# Design review: a minibinder against YybR

Target, the bacterial putative HTH-type transcriptional regulator YybR: MKKQDFSGWQCSVARTADLIGDWWTPLVLRDASRGVQTFDGFCDSLGISRNTLTQRLNRLVAEGLMQREAYNDRPKRYRYLLTEKGMDFVPVLLSMAAWGDKWLFDNAPPFRLRHKSCGAELRSVVTCACCGEEVVAADLEPVGTQECLPTYPEPKG

Starting binder, 92 residues: SQKEKDVFHQNVKEGFESVLAVREDLAAARKERREKGGDKAAVAKEAKTERDLNEVAGNLIDDLRLFLSMYGPADEAGKAALAWLQFVLANQ

Structure prediction before any mutation:
Amino acid sequence: MKKQDFSGWQCSVARTADLIGDWWTPLVLRDASRGVQTFDGFCDSLGISRNTLTQRLNRLVAEGLMQREAYNDRPKRYRYLLTEKGMDFVPVLLSMAAWGDKWLFDNAPPFRLRHKSCGAELRSVVTCACCGEEVVAADLEPVGTQECLPTYPEPKG
Amino acid sequence: SQKEKDVFHQNVKEGFESVLAVREDLAAARKERREKGGDKAAVAKEAKTERDLNEVAGNLIDDLRLFLSMYGPADEAGKAALAWLQFVLANQ
Repeated sequence: MKKQDFSGWQCSVARTADLIGDWWTPLVLRDASRGVQTFDGFCDSLGISRNTLTQRLNRLVAEGLMQREAYNDRPKRYRYLLTEKGMDFVPVLLSMAAWGDKWLFDNAPPFRLRHKSCGAELRSVVTCACCGEEVVAADLEPVGTQECLPTYPEPKG
Repeated sequence: SQKEKDVFHQNVKEGFESVLAVREDLAAARKERREKGGDKAAVAKEAKTERDLNEVAGNLIDDLRLFLSMYGPADEAGKAALAWLQFVLANQ
């Protein structure tokens, strides 16, 4: 797999992508958010190889999204729990799912969640914290001069 | 990354501590079984402790082999993992 390093970029999306690193990591976080906690549990739910899972869990622990907790002290066995930082990634997964539900499943979601607080089936949207309105790309502008915007290489025809 | 190496080192340290603890438990279980002959509870305790040892030792060996595969024997961390793996296998 081609190595890409975004760790020096001044872009939150690029830094997040660098931390996530691959397609297994969001799925591990998804299953952790659904209550999977044990190494064998992740292997069973994802079909991920043990070596790959070990690497992903160690990275998630090292980056502070998960913590490894001992249970059953003799012999010690371990479970993997989301930290507060890891739980804060759940809305990112929900946004990915909302996009996939619309464009990959033609608005027929293969997996549905209920919002416990209001009882409705969850429909995830991104809203502005200041005014509560749904965010649309056309209604956004950078703060400051346009010279401060990240510049990406133009595609070559 | 160094943070990932640190997680590995902590996991290996905990694995060694667990193997040592369960080896002590097995020695005690074997002594008890000898003292009680064919007592069913003592036989079952020895068998369970043997399975526990195999589990924790296997996990430690797997972690060490994975680390070696990631960093290789030429890397200093890989050299340490190889030495630890050889030590664990020799002291089975």

The site on YybR comprises a helical stretch from R50 to E63, the strand residues R68, R77 and Y78, and a loop from D73 to K76. Two binder helices lie against this arginine-rich surface. All structures here are computer models, and the binding outcomes are predicted from them, not measured.

Each step mutates the template, meaning the best binder so far, and is compared with it.

## The rim near target E63 and positions off the interface

Step 1 makes K3->R, R34->K and K40->P, and the result is expected to be a stronger binder. R3 keeps the salt bridge to target E63 and adds a hydrogen bond to the backbone of target A62. Binder F8 settles against target N58, while binder E4 loses its salt bridge to target R59. Positions 34 and 40 make no lasting contact, so R3 is a plausible but unproven cause. All three mutations enter the template.

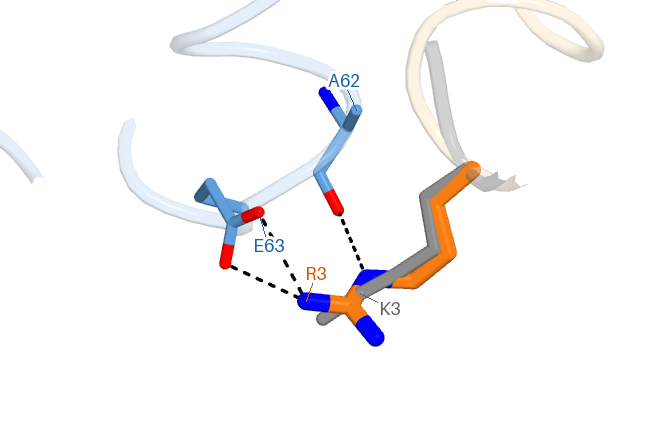
K3->R, with the old side chain in gray, the new one in orange, and target A62 and E63 in blue. Throughout, dashed lines are the polar contacts of just the one model drawn; the text counts only contacts that most of the models share.

Step 2, G15->A with A57->S, makes binding more likely by the model. Neither position engages the target, though binder E4 now rests on target N58. Alanine favors a helix more than glycine does, so A15 may steady the first helix. Both mutations are carried forward.

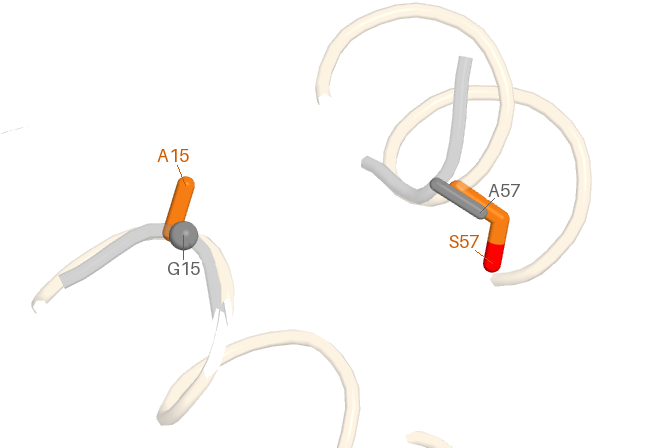
G15->A and A57->S, with no target residue near enough to draw.

## Around target N58, R68 and the loop

Step 3 pairs N11->D with V56->H and is expected to give a much weaker binder. In the template, N11 hydrogen-bonds to target N58 and R68, and V56 lies against target P75. The variant cannot be placed reliably. Aspartate lacks the amide's hydrogen-bond donor, and histidine is larger and more polar than valine, so either could be responsible.

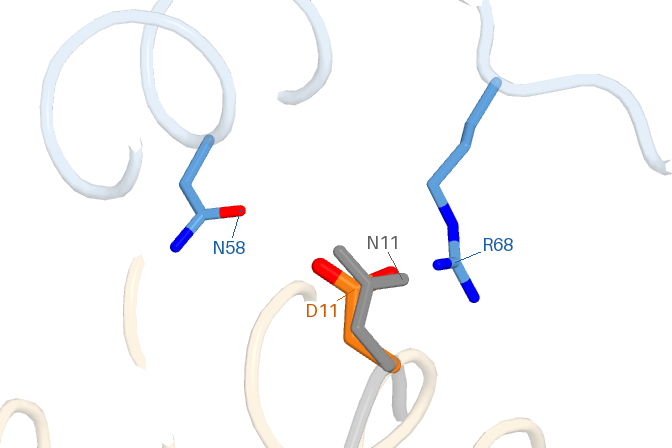
N11->D, overlaid on the template's pose, with target N58 and R68.

Step 4 combines F8->Q, N11->D and D62->Y, leaving binding far less likely by the model. The template's F8 covers target T54 and N58, whereas its D62 only grazes target R50. No dependable pose emerges. N11->D recurs here, which casts suspicion on it without isolating it.

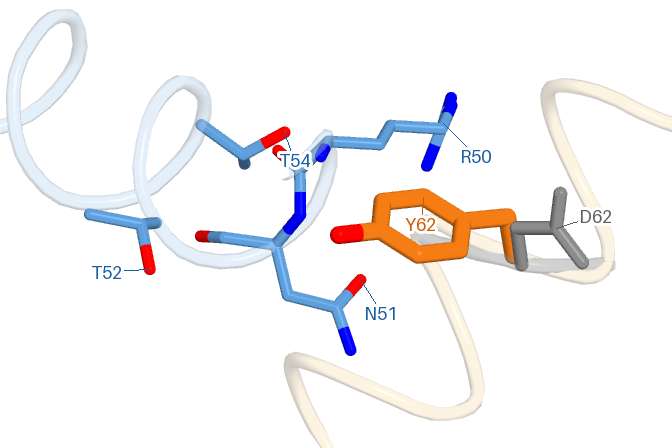
D62->Y, overlaid on the template's pose, with target R50, N51, T52 and T54.

With D25->E and N59->T, step 5 is expected to be a far weaker binder. E25 preserves the salt bridge to target R74, but T59 trades a backbone hydrogen bond with target R50 for packing against target Y78. Binder E4, F8 and V22 also lose their packing on target N58, T54 and P75, respectively, suggesting a shift across the interface.

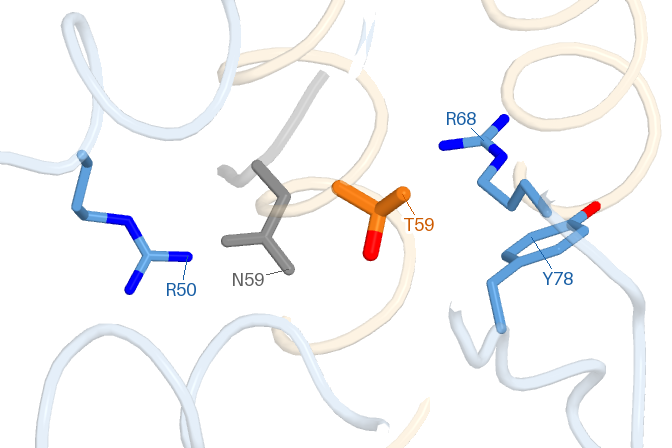
N59->T with target R50, R68 and Y78.

Step 6 introduces E14->Y and A21->D, and the model makes it much less likely to bind. Y14 merely brushes target Y78, where glutamate forms a salt bridge with target R68. D21 engages target R74 more closely than alanine does, through packing and a backbone hydrogen bond. The lost charge pair is the likelier cost.

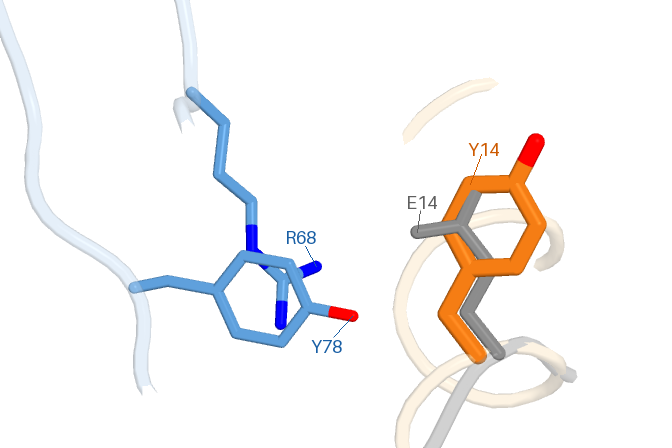
E14->Y with target R68 and Y78.

From step 7, N11->F with S57->A, a weaker binder is expected. F11 lies against target R68 and Y78 but cannot make asparagine's hydrogen bonds to N58 and R68. Position 57 stays off the interface, and binder A21 gains a backbone hydrogen bond to target R74. Aromatic packing seems an incomplete substitute for polar bonding at position 11.

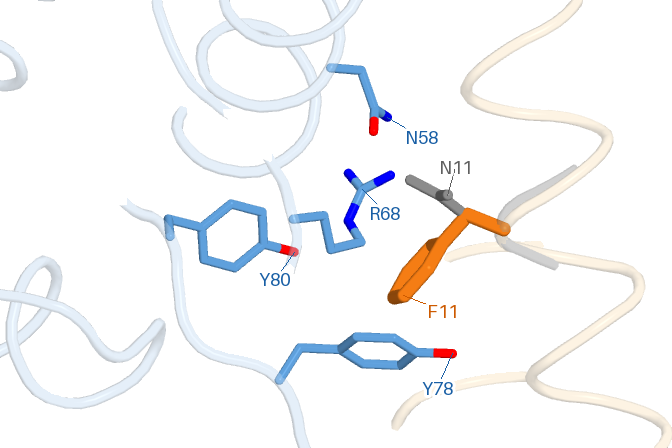
N11->F among target N58, R68, Y78 and Y80.

Step 8 tries E4->W and D25->V and is far less likely to bind, by the model. The template's E4 rests on target N58 and R59, and its D25 pairs with target R74. The variant's placement is uncertain, so crowding by tryptophan or the loss of two acids near arginines remains conjecture.

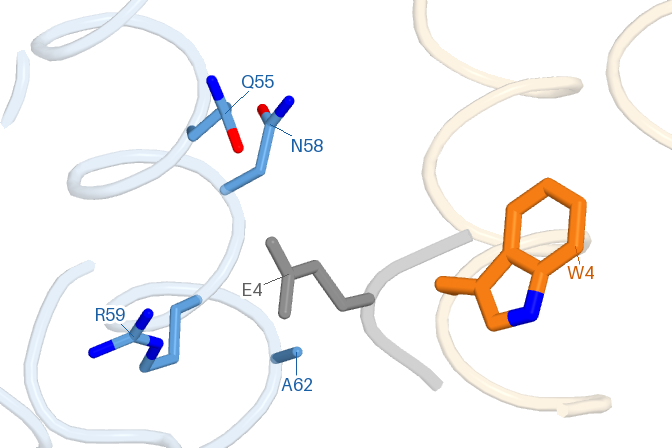
E4->W, overlaid on the template's pose, with target Q55, N58, R59 and A62.

Step 9, F8->Q with V56->W, is expected to be a much weaker binder. Q8 still meets target N58 but no longer T54. W56 spreads from target P75 onto K76 and R77, while binder D52 loses its packing on P75, binder E55 its salt bridge to R77, and binder E4 its packing on N58. The larger ring may gain contact by displacing its neighbors.

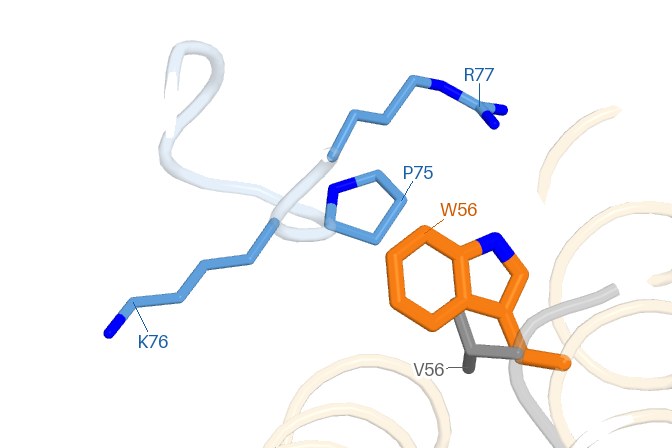
V56->W with target P75, K76 and R77.

## The charged edges and the patch at target V61 and A62

Step 10 makes A21->Q and E55->L and is about as likely to bind as the template, by the model. Q21 packs against target R74, which alanine only skims, while L55 gives up the salt bridge to target R77. Either the effects cancel or both are small. The template is unchanged.

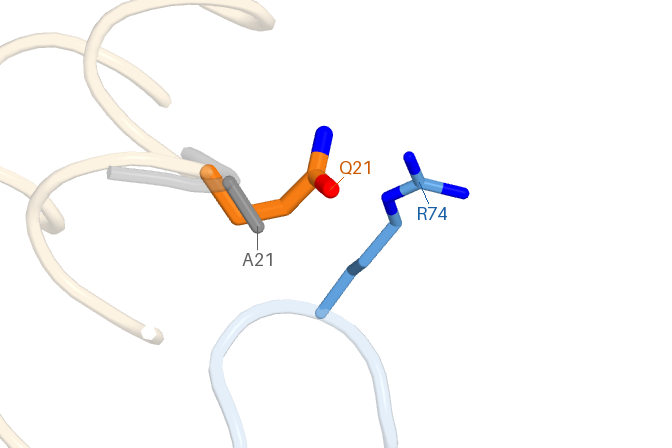
A21->Q beside target R74.

Step 11 brings R3->K, D39->E and N59->D, and a binder of similar strength is expected. Either basic residue at position 3 pairs with target E63, and position 39 has no stable contact. D59 replaces the backbone hydrogen bond to target R50 with a salt bridge. Keeping the same partners may explain the tolerance, and none of these mutations is adopted.

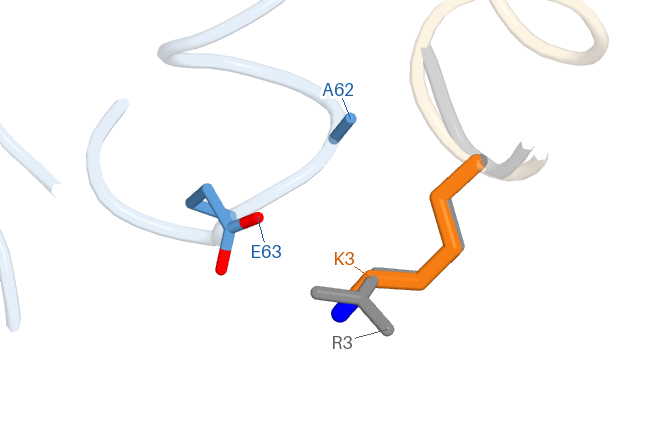
R3->K with target A62 and E63.

In step 12, V7->H and D52->L make binding much less likely by the model. H7 retains valine's contact with target V61 and A62 but loses N58. L52 stays on target P75 and forfeits the salt bridge to target R77. A poorer fit on the small nonpolar patch, the missing charge, or both could account for this.

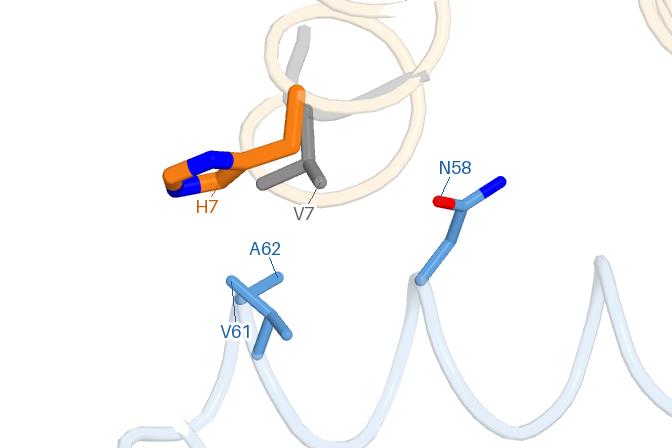
V7->H with target N58, V61 and A62.

Step 13 pairs H9->F with D25->W and is expected to give a stronger binder. W25 exchanges the salt bridge to target R74 for packing against it, and binder V22 loses its packing on target P75. A broad aromatic ring can suit arginine's flat, charged end. Position 9 has no lasting target contact either way, though F9 could help within the binder. Both mutations join the template.

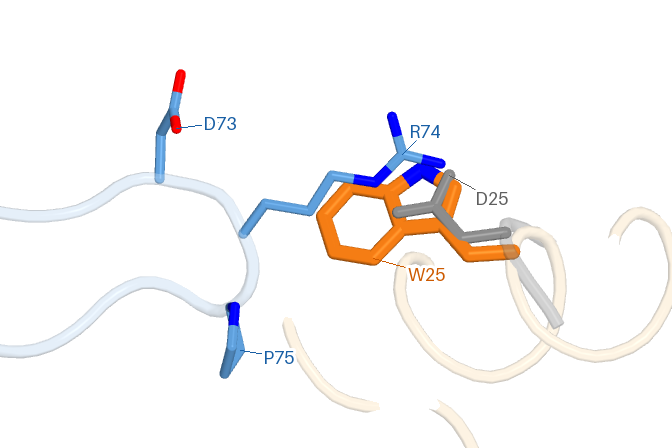
D25->W with target D73, R74 and P75.

## Along the target helix, T54 to A62

Step 14, E4->Q with S18->Y, is far less likely to bind, by the model. Q4 remains on target N58 and R59 and adds a hydrogen bond to the backbone of target Q55. Where serine hardly reaches the target loop, Y18 packs against P75 and K76 and bonds to the backbone of D73 and K76. Binder D63 also gains a salt bridge to target R50. However, binder E14 and N59 lose their hydrogen bonds to target Y78 and R50, and binder V56 comes off target P75. The new contacts appear to displace more useful ones.

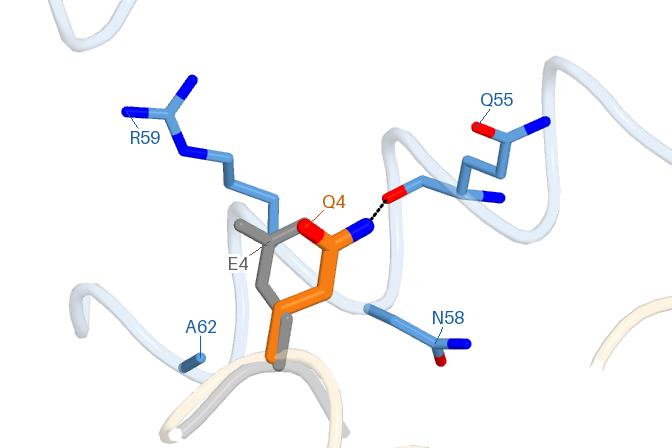
E4->Q with target Q55, N58, R59 and A62.

Step 15 combines V7->Y, F8->Q and N59->Y, and a much weaker binder is expected. In the template, V7 and F8 cover the target helix around N58, and N59 hydrogen-bonds to target R50. The variant has no trustworthy pose. The tyrosines may be too bulky, and glutamine may cover less than phenylalanine.

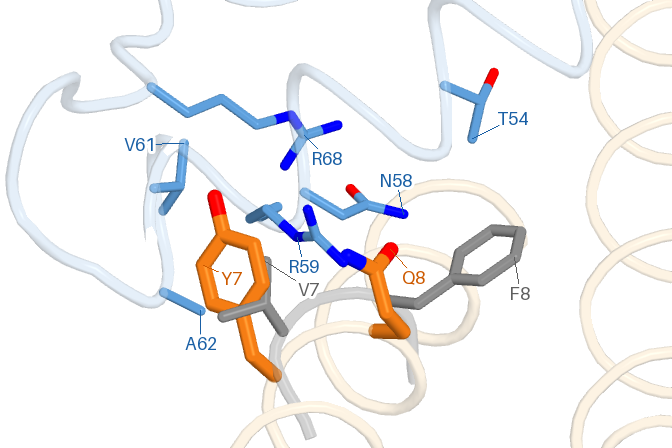
V7->Y and F8->Q, overlaid on the template's pose, with target T54, N58, R59, V61, A62 and R68.

With E4->K, F8->D and E55->D, step 16 is much less likely to bind, by the model. Its pose is unresolved. Judging from the template, K4 would put a positive charge beside target R59, D8 would remove the ring from target T54 and N58, and D55 would shorten the reach to target R77.

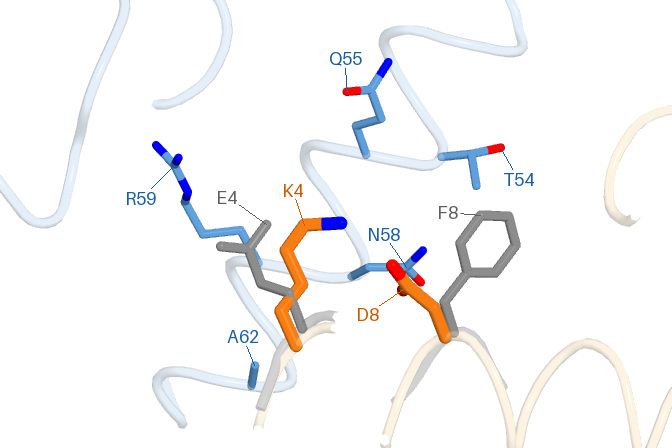
E4->K and F8->D, overlaid on the template's pose, with target T54, Q55, N58, R59 and A62.

Step 17 makes E4->N and V7->I and is expected to yield a far weaker binder. Both original residues lie against target N58, and the variant finds no reliable placement. The contacts do not explain so large an effect from modest substitutions, although a tight fit here is plausible.

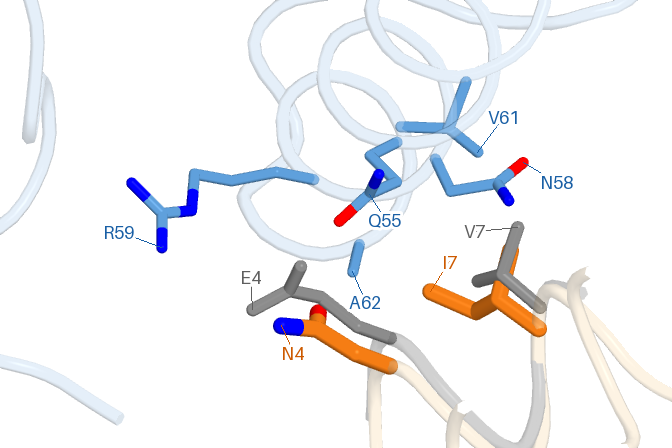
E4->N and V7->I, overlaid on the template's pose, with target Q55, N58, R59, V61 and A62.

## The whole interface

The best design is the template from step 13, carrying K3->R, H9->F, G15->A, D25->W, R34->K, K40->P and A57->S. It is expected to be a much stronger binder than the start, and its interface is modeled with confidence.

Final sequence: SQREKDVFFQNVKEAFESVLAVREWLAAARKERKEKGGDPAAVAKEAKTERDLNEVSGNLIDDLRLFLSMYGPADEAGKAALAWLQFVLANQ

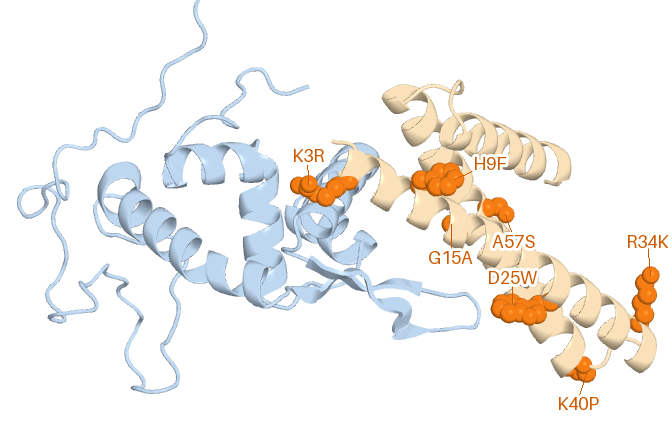
The final complex, with the target in pale blue, the binder in pale orange, and side chains that differ from the start as orange spheres.

Because every step changes several residues, the preferences at single positions are inferences. On the binder's first helix, the predictions favor a cluster around target N58: glutamate at 4, a compact valine at 7, an aromatic ring at 8 and a hydrogen-bonding amide at 11. Flanking these are a basic residue at 3 for target E63, an acid at 14 for target R68, and tryptophan at 25 for target R74.

On the second helix, they favor aspartate at 52 and valine at 56 by target P75, with asparagine or aspartate at 59 for target R50. Binder L66 and M70 supply nonpolar packing on target N51, T54 and Q55 but are never varied. The salt bridge from binder E55 appears dispensable, at least alongside Q21.

The predictions disfavor variants that replace binder E4, F8, N11 or E14, or enlarge V7 or V56. They also argue against buying new contact with the target loop at the expense of existing contacts.